Interviewer: The target is the ribonuclease P protein component from Veillonellaceae.

Target sequence: MYELTKEQRLCKNHEYQLVYRRGKSYVNRRVVLYVLPRSPKQPTRIGFVTGKKIGCAVERNRCRRLMKEVYRLHQFELRDGFDLVLIGRSSLKYAGYKDAEHSILQLFRHARVLKKK

Starting binder: EEEEEESDEELDKEAIRGMIQAFLMVRDDLRAFIQTGKAKEDPEEALEMYEFLAILKEIIAELVDGENPEKEYPELYEVLNSTIFDEYEASQ

The predicted pose of the binder on its target:
């Protein structure tokens, strides 16, 4: 039920380029979020990005999985109609799930991409 | 051909290439904005472009690493050493 499918992922260079160029960024010490509004009739899509300054491949893979897991468990709390990019910053490698969750949800709230209660 | 976890590294590279291209495109826009005098007519938009570029450069620098990242990202040097910030500040 909480499966994150390929259709929910950004995959192509031009998709990422458009989000960065026309979207809005939100930043805290662990993550960066880019948000590009699309048609509200389209499902929200997301890309996850890690960089080599996080660390070795194992550390980068852990950070990517951490961001994916936070998103996977909260995906039904998000409104449709966005292209999102989540970028892990260097301090994310020291975070457990709760720290990552807090940081990501903070940006989701700030960007107003969550469904109203 | 789709590869499972190995494709995550290629997705990271595509995302970083997209950032570099976005930087260069907005850099060219800001440069033109300055050169045509429009930056004086709408200084708030010029500042938004400047801040966008500054943030994106910082993120790109954080995401790239290793021995010779310019091999993977040929335009990286142009981003990291861009004169656009000096051009904007000189135009003030």
């Amino acid at each position: 039920m909480y499966e994150l499918t390929k259709e929910q992922r950004l995959c192509k260079n031009h998709e990422y380029q458009l989000v960065y160029r026309r979207g809005k960024s939100y930043v805290n010490r662990r993550v960066v979020l880019y948000v590009l509004p699309r048609s509200p009739k389209q499902p929200t899509r997301i890309g996850f990005v890690t960089g080599k300054k996080i660390g070795c491949a194992v550390e980068r893979n852990r950070c990517r999985r951490l961001m994916k897991e936070v998103y996977r468990l909260h995906q039904f709390e998000l409104r449709d109609g966005f292209d999102l990019v989540l970028i892990g910053r260097s301090s994310l490698k020291y975070a457990g799930y709760k720290d990552a969750e807090h940081s990501i949800l903070q940006l989701f709230r700030h960007a107003r991409v969550l469904k109203k209660k | 051909e789709e590869e499972e976890e190995e494709s995550d590294e290629e997705l990271d590279k595509e995302a970083i290439r997209g950032m570099i291209q976005a930087f260069l495109m907005v850099r060219d826009d800001l440069r033109a904005f300055i050169q045509t005098g429009k930056a004086k007519e709408d200084p708030e938009e010029a500042l938004e472009m400047y801040e966008f570029l500054a943030i994106l450069k910082e993120i790109i620098a954080e995401l790239v690493d290793g021995e010779n990242p310019e091999k993977e990202y040929p335009e990286l040097y142009e981003v990291l050493n861009s004169t656009i910030f000096d051009e904007y500040e000189a135009s003030q």

Designer: Every structure and binding outcome here is computed rather than measured.

Interviewer: The first design carries E5D and I59T. Binder Glu5 has no steady target contact, while Ile59, on helix 2, rests against target Val32, Tyr34 and Ile87. Does the pair strengthen binding?

Designer: No, predicted binding weakens, and no reliable placement emerges. Polar threonine may suit that hydrophobic patch poorly, but either mutation could be responsible. The starting binder remains the working design.

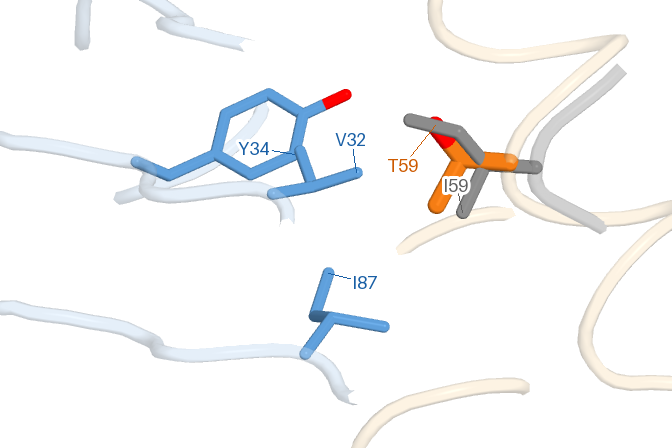
I59T beside target Val32, Tyr34 and Ile87, with the old side chain gray, the new one orange and target residues blue. In every panel, a dashed line is a polar contact in that particular model; the description keeps to bonds found in a majority of the models.

Interviewer: Binder Leu63, on helix 2, touches target Val49, Gly51 and Ile87 and shares a backbone hydrogen bond with Lys52. Does L63R help, hurt or make no difference?

Designer: It hurts badly in the prediction, leaving no clear binding arrangement. A long, charged side chain probably fits this nonpolar spot poorly.

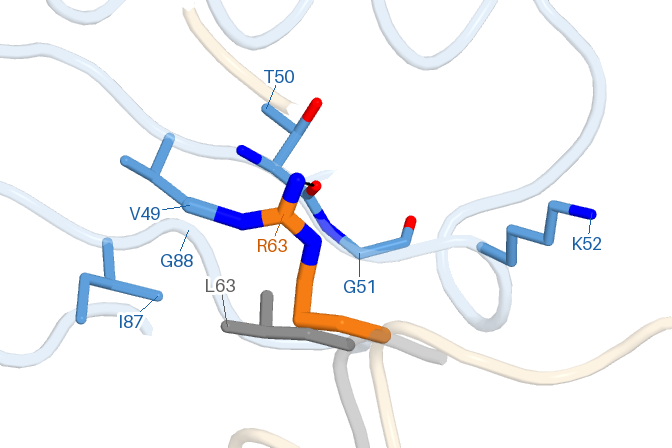
L63R with target Val49, Gly51, Lys52 and Ile87.

Interviewer: I59A shortens the binder's isoleucine against target Val32, Tyr34 and Ile87, and V64Y replaces a valine grazing target Lys53. Is the binder less sticky?

Designer: Yes, it is predicted to be far less sticky, and its position is uncertain. Alanine may leave the patch uncovered, though the bulky tyrosine could also interfere.

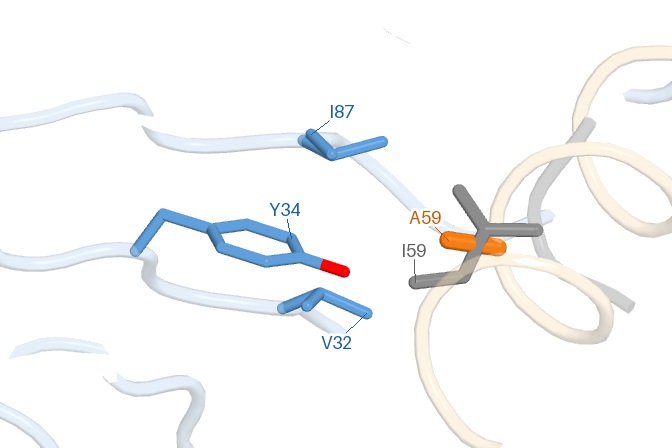
I59A with target Val32, Tyr34 and Ile87.

Interviewer: On binder helix 1, Asp8 forms salt bridges with target Arg9 and Lys68. Asp12 pairs with target Arg64 and hydrogen-bonds to Thr50. Does D8W with D12M outperform the working design?

Designer: It underperforms by a wide predicted margin, with no convincing complex. Hydrophobic side chains cannot replace those charge pairs, which likely matters, though the two effects cannot be separated.

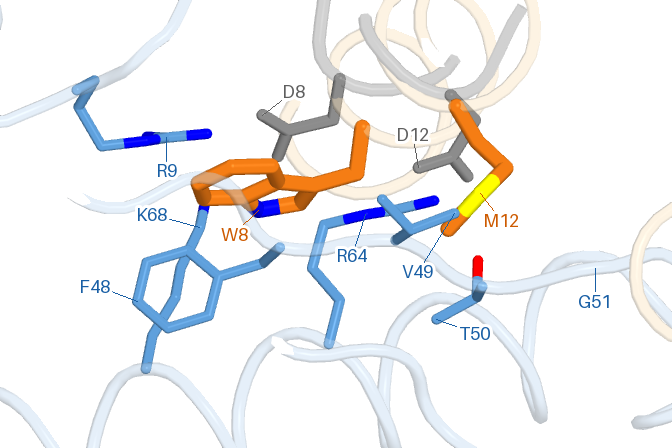
D8W and D12M, laid onto the earlier design's pose, with target Arg9, Thr50, Arg64 and Lys68.

Interviewer: On binder helix 2, Ile55 only brushes target Ser25 and Tyr34, and Ala61 grazes target Lys53. Do I55S and A61W bring stronger binding?

Designer: No, computed binding is about the same. Neither new residue holds a steady contact, and binder Met19 and Asp65 lose touch with target Ile87 and Lys52, respectively. The original light contacts seem to contribute little. Neither mutation is kept.

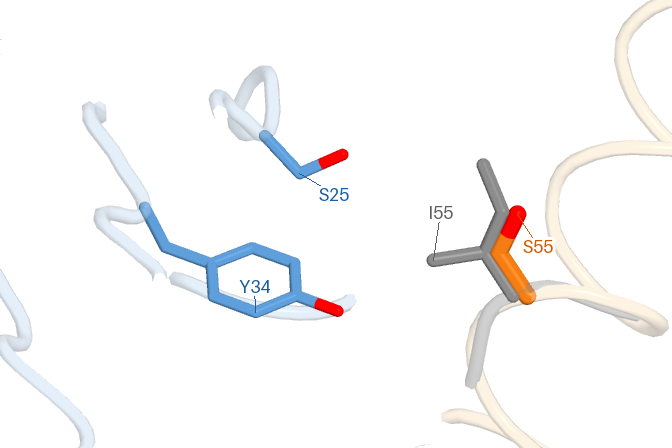
I55S with target Ser25 and Tyr34.

Interviewer: G18A changes a helix 1 glycine that skims target Asn13, Gln17 and Tyr20, and I55L replaces that same lightly engaged isoleucine. How do you rate the pair?

Designer: It helps predicted binding, and this becomes the working design. Ala18 nestles against target Asn13, Tyr16, Gln17 and Tyr20, Leu55 reaches target Val27, and binder Gln21 gains a hydrogen bond to target Asn13. The added methyl may fill a small gap and steady the helix, but leucine could share the credit.

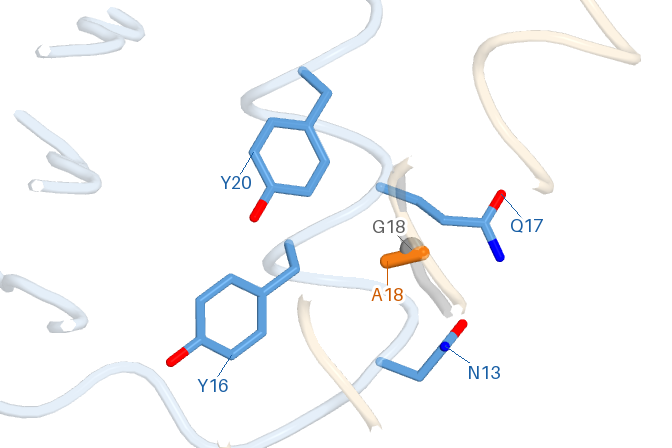
G18A with target Asn13, Tyr16, Gln17 and Tyr20.

Interviewer: Now I59T comes alone, at the binder position facing target Val32, Tyr34 and Ile87. Does the binder lose grip?

Designer: Yes, its predicted grip weakens. Of those partners, threonine keeps only Ile87. Binder Glu5 gains a hydrogen bond to target Asn61, while binder Glu14 loses one to target Asn13. The patch apparently prefers a larger hydrophobic side chain.

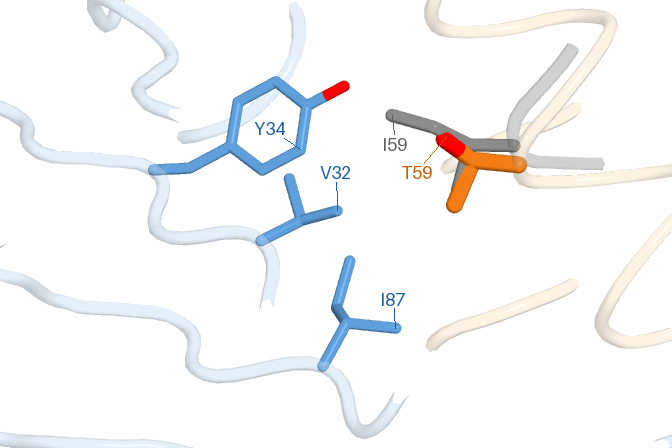
I59T with target Val32, Tyr34 and Ile87.

Interviewer: Binder Ala15, on helix 1, lies against target Tyr16 and Val49, its backbone hydrogen-bonded to Tyr20. Is it fair to say A15I beats the working design?

Designer: No, it is predicted to fall far behind, without a dependable placement. There is probably too little room for branched isoleucine.

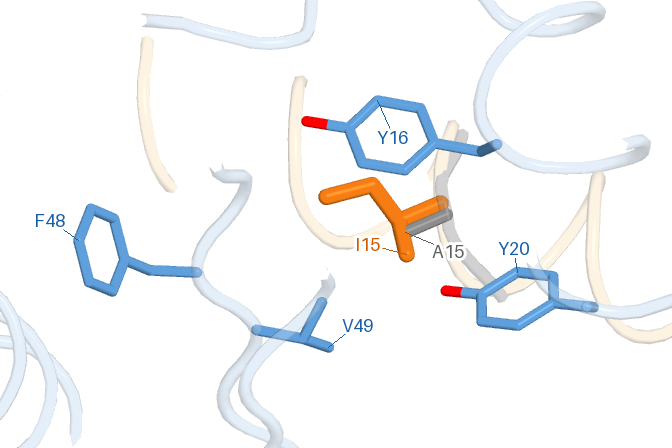
A15I with target Tyr16, Tyr20, Phe48 and Val49.

Interviewer: Binder Glu14 hydrogen-bonds to target Asn13, which binder Arg17 hardly reaches. Do E14D and R17V tighten binding?

Designer: No, modelled binding roughly matches the working design, which stays unchanged. Both new residues merely graze Asn13, suggesting that Glu14's hydrogen bonds are dispensable.

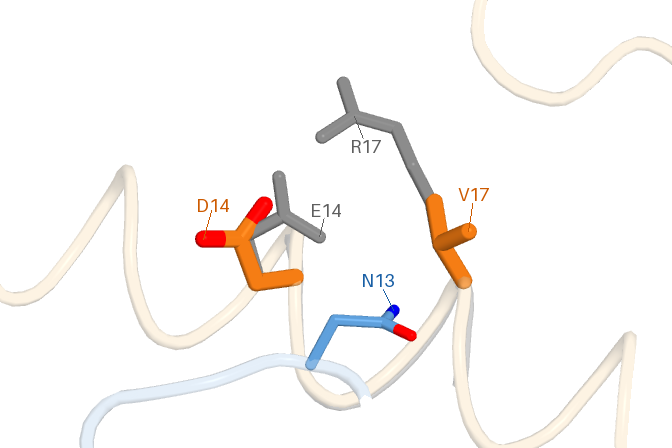
E14D and R17V with target Asn13.

Interviewer: R17E reverses the charge beside target Asn13, and L63D replaces the leucine against target Val49, Gly51 and Ile87. Helpful, harmful or neutral?

Designer: Very harmful in the prediction, with no trustworthy complex. Glu17 may contribute, but both charges tried at binder position 63 now accompany large losses, suggesting that it needs a nonpolar side chain.

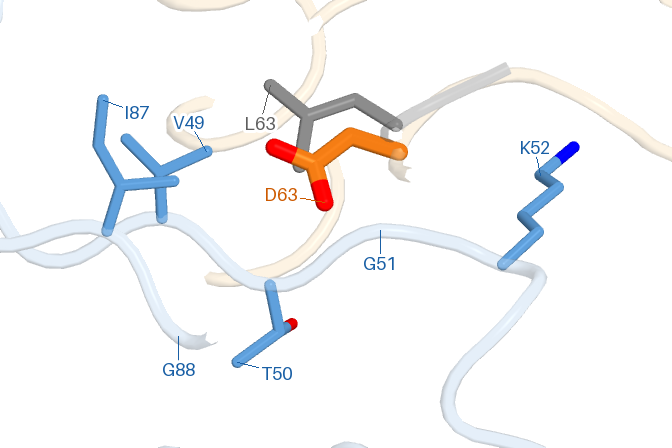
L63D with target Val49, Gly51, Lys52 and Ile87.

Interviewer: A15D changes the alanine against target Tyr16 and Val49, and M25Q changes a helix 1 methionine lying on target Arg21. Is this design less sticky?

Designer: Yes, it is expected to be much less sticky, and its placement is unresolved. Burying a charge in the tight space at position 15 is a plausible cause, although Gln25 cannot be cleared.

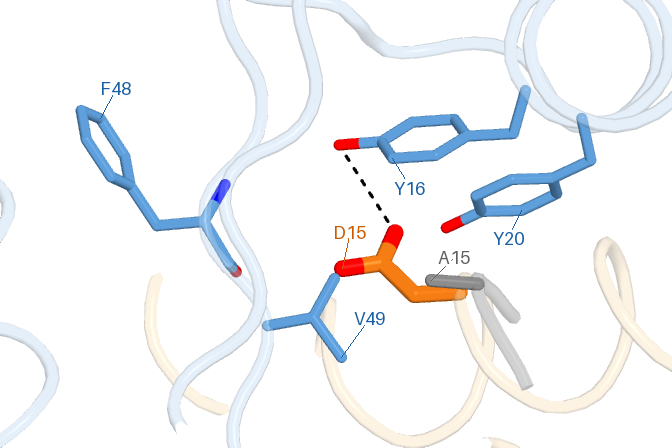
A15D with target Tyr16, Tyr20, Phe48 and Val49.

Interviewer: Binder Arg17 brushes target Asn13, while Ala18 sits among target Asn13, Tyr16, Gln17 and Tyr20. Does R17I with A18M outperform the working design?

Designer: It greatly underperforms in the prediction, and no clear arrangement appears. Since position 17 tolerates valine in an earlier design, crowding by methionine seems the likelier cause.

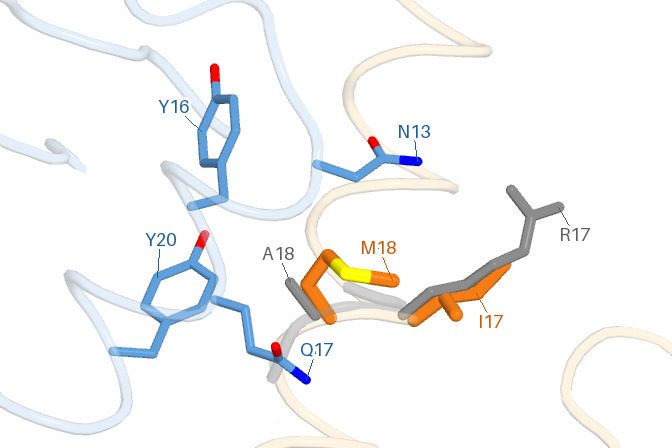
R17I and A18M with target Asn13, Tyr16, Gln17 and Tyr20.

Interviewer: A18L enlarges that same alanine, and A22L enlarges one a helical turn away that touches target Arg21. Does stronger binding result?

Designer: No, predicted binding weakens sharply, with no reliable contacts to inspect. Helix 1 may lie too close to the target for leucine at one or both positions.

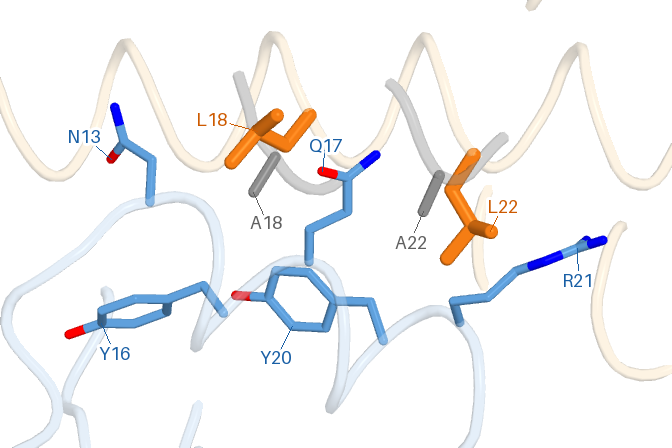
A18L and A22L with target Asn13, Tyr16, Gln17, Tyr20 and Arg21.

Interviewer: Binder Leu76, on helix 3, has no lasting target contact. How do you rate L76V?

Designer: It helps computed binding and joins the working design. Val76 makes no steady contact either. Binder Glu62 gains a backbone hydrogen bond with target Lys53, while binder Met19 loses contact with target Ile87. The helices may settle differently, but the contacts do not clearly explain the gain.

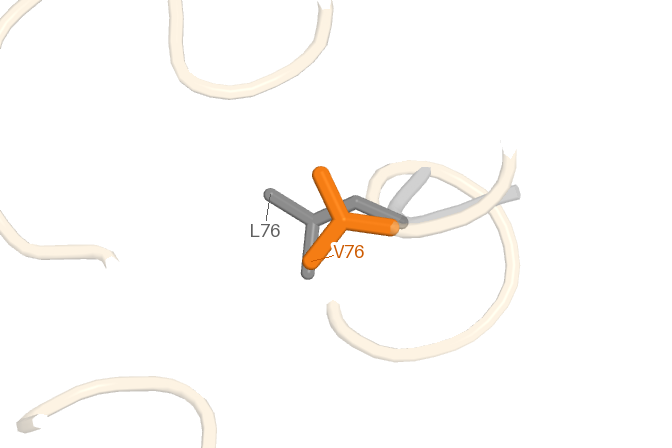
L76V, with no target residue close enough to be drawn.

Interviewer: Binder Glu5, early in helix 1, now touches target Asn61 and forms a salt bridge with Arg65. Does E5Q make the binder less sticky?

Designer: No, it is predicted to be about equally sticky. Gln5 holds no steady contact, so that salt bridge seems to add little. The working design keeps glutamate.

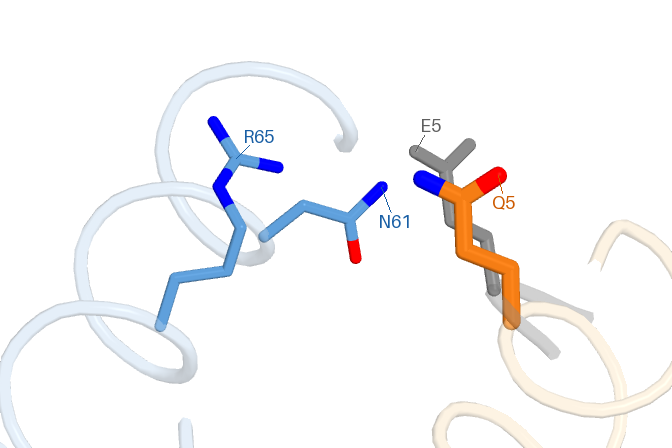
E5Q with target Asn61 and Arg65.

Interviewer: Binder Leu30, on helix 1, has no steady target partner, and Phe52, on helix 2, leans on target Tyr20 and Arg21. Would you say L30F with F52K outperforms the working design?

Designer: Yes, by a large predicted margin, and both mutations are kept. Phe30 has no steady partner either, but binder Lys52 hydrogen-bonds to the backbone of target Arg21, and binder Glu9 gains a salt bridge with target Arg64. Lysine can donate a hydrogen bond that phenylalanine's ring cannot, and Phe30 might improve the binder's internal packing. Neither is tested alone.

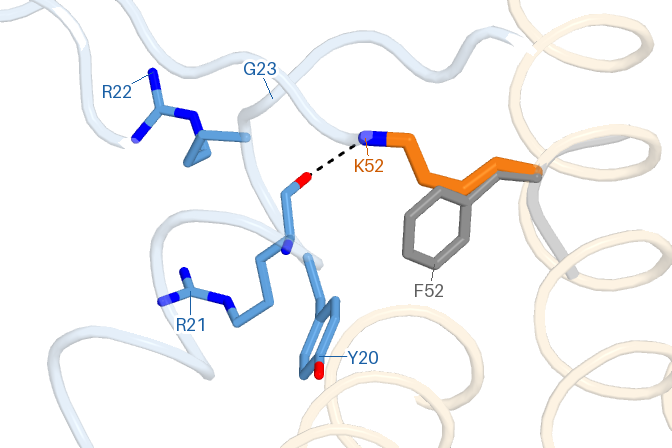
F52K with target Tyr20, Arg21, Arg22 and Gly23.

Interviewer: Which design is best overall?

Designer: The one carrying G18A, L30F, F52K, I55L and L76V. It has a confidently modelled interface and is predicted to bind far better than the start.

Its sequence: EEEEEESDEELDKEAIRAMIQAFLMVRDDFRAFIQTGKAKEDPEEALEMYEKLALLKEIIAELVDGENPEKEYPEVYEVLNSTIFDEYEASQ

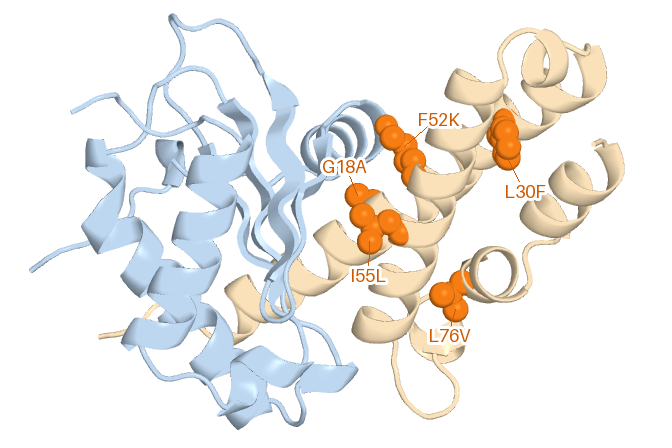
The final complex, with the target pale blue, the binder pale orange and side chains that differ from the start as orange spheres.

Interviewer: What does this target want from a binder?

Designer: The predictions favor acidic residues early in helix 1, where binder Asp8, Glu9 and Asp12 meet target Arg9, Arg60, Arg64 and Lys68. Further along, they favor small side chains, with binder Ala15, Ala18 and probably Ala22 fitting closely along target Tyr16, Tyr20 and Arg21.

On helix 2, they favor sizeable hydrophobic residues, with binder Ile59 against target Val32 and Ile87, and binder Leu63 against target Val49 and Gly51. The binder's Leu55, Lys52 and Phe30 are favored only as members of pairs, while Val76 helps from outside the interface. Binder positions 5, 14 and 17 appear more forgiving.

The predictions argue against replacing both aspartates with hydrophobic residues, enlarging the close-fitting alanines, shrinking Ile59 or putting a charge at position 63.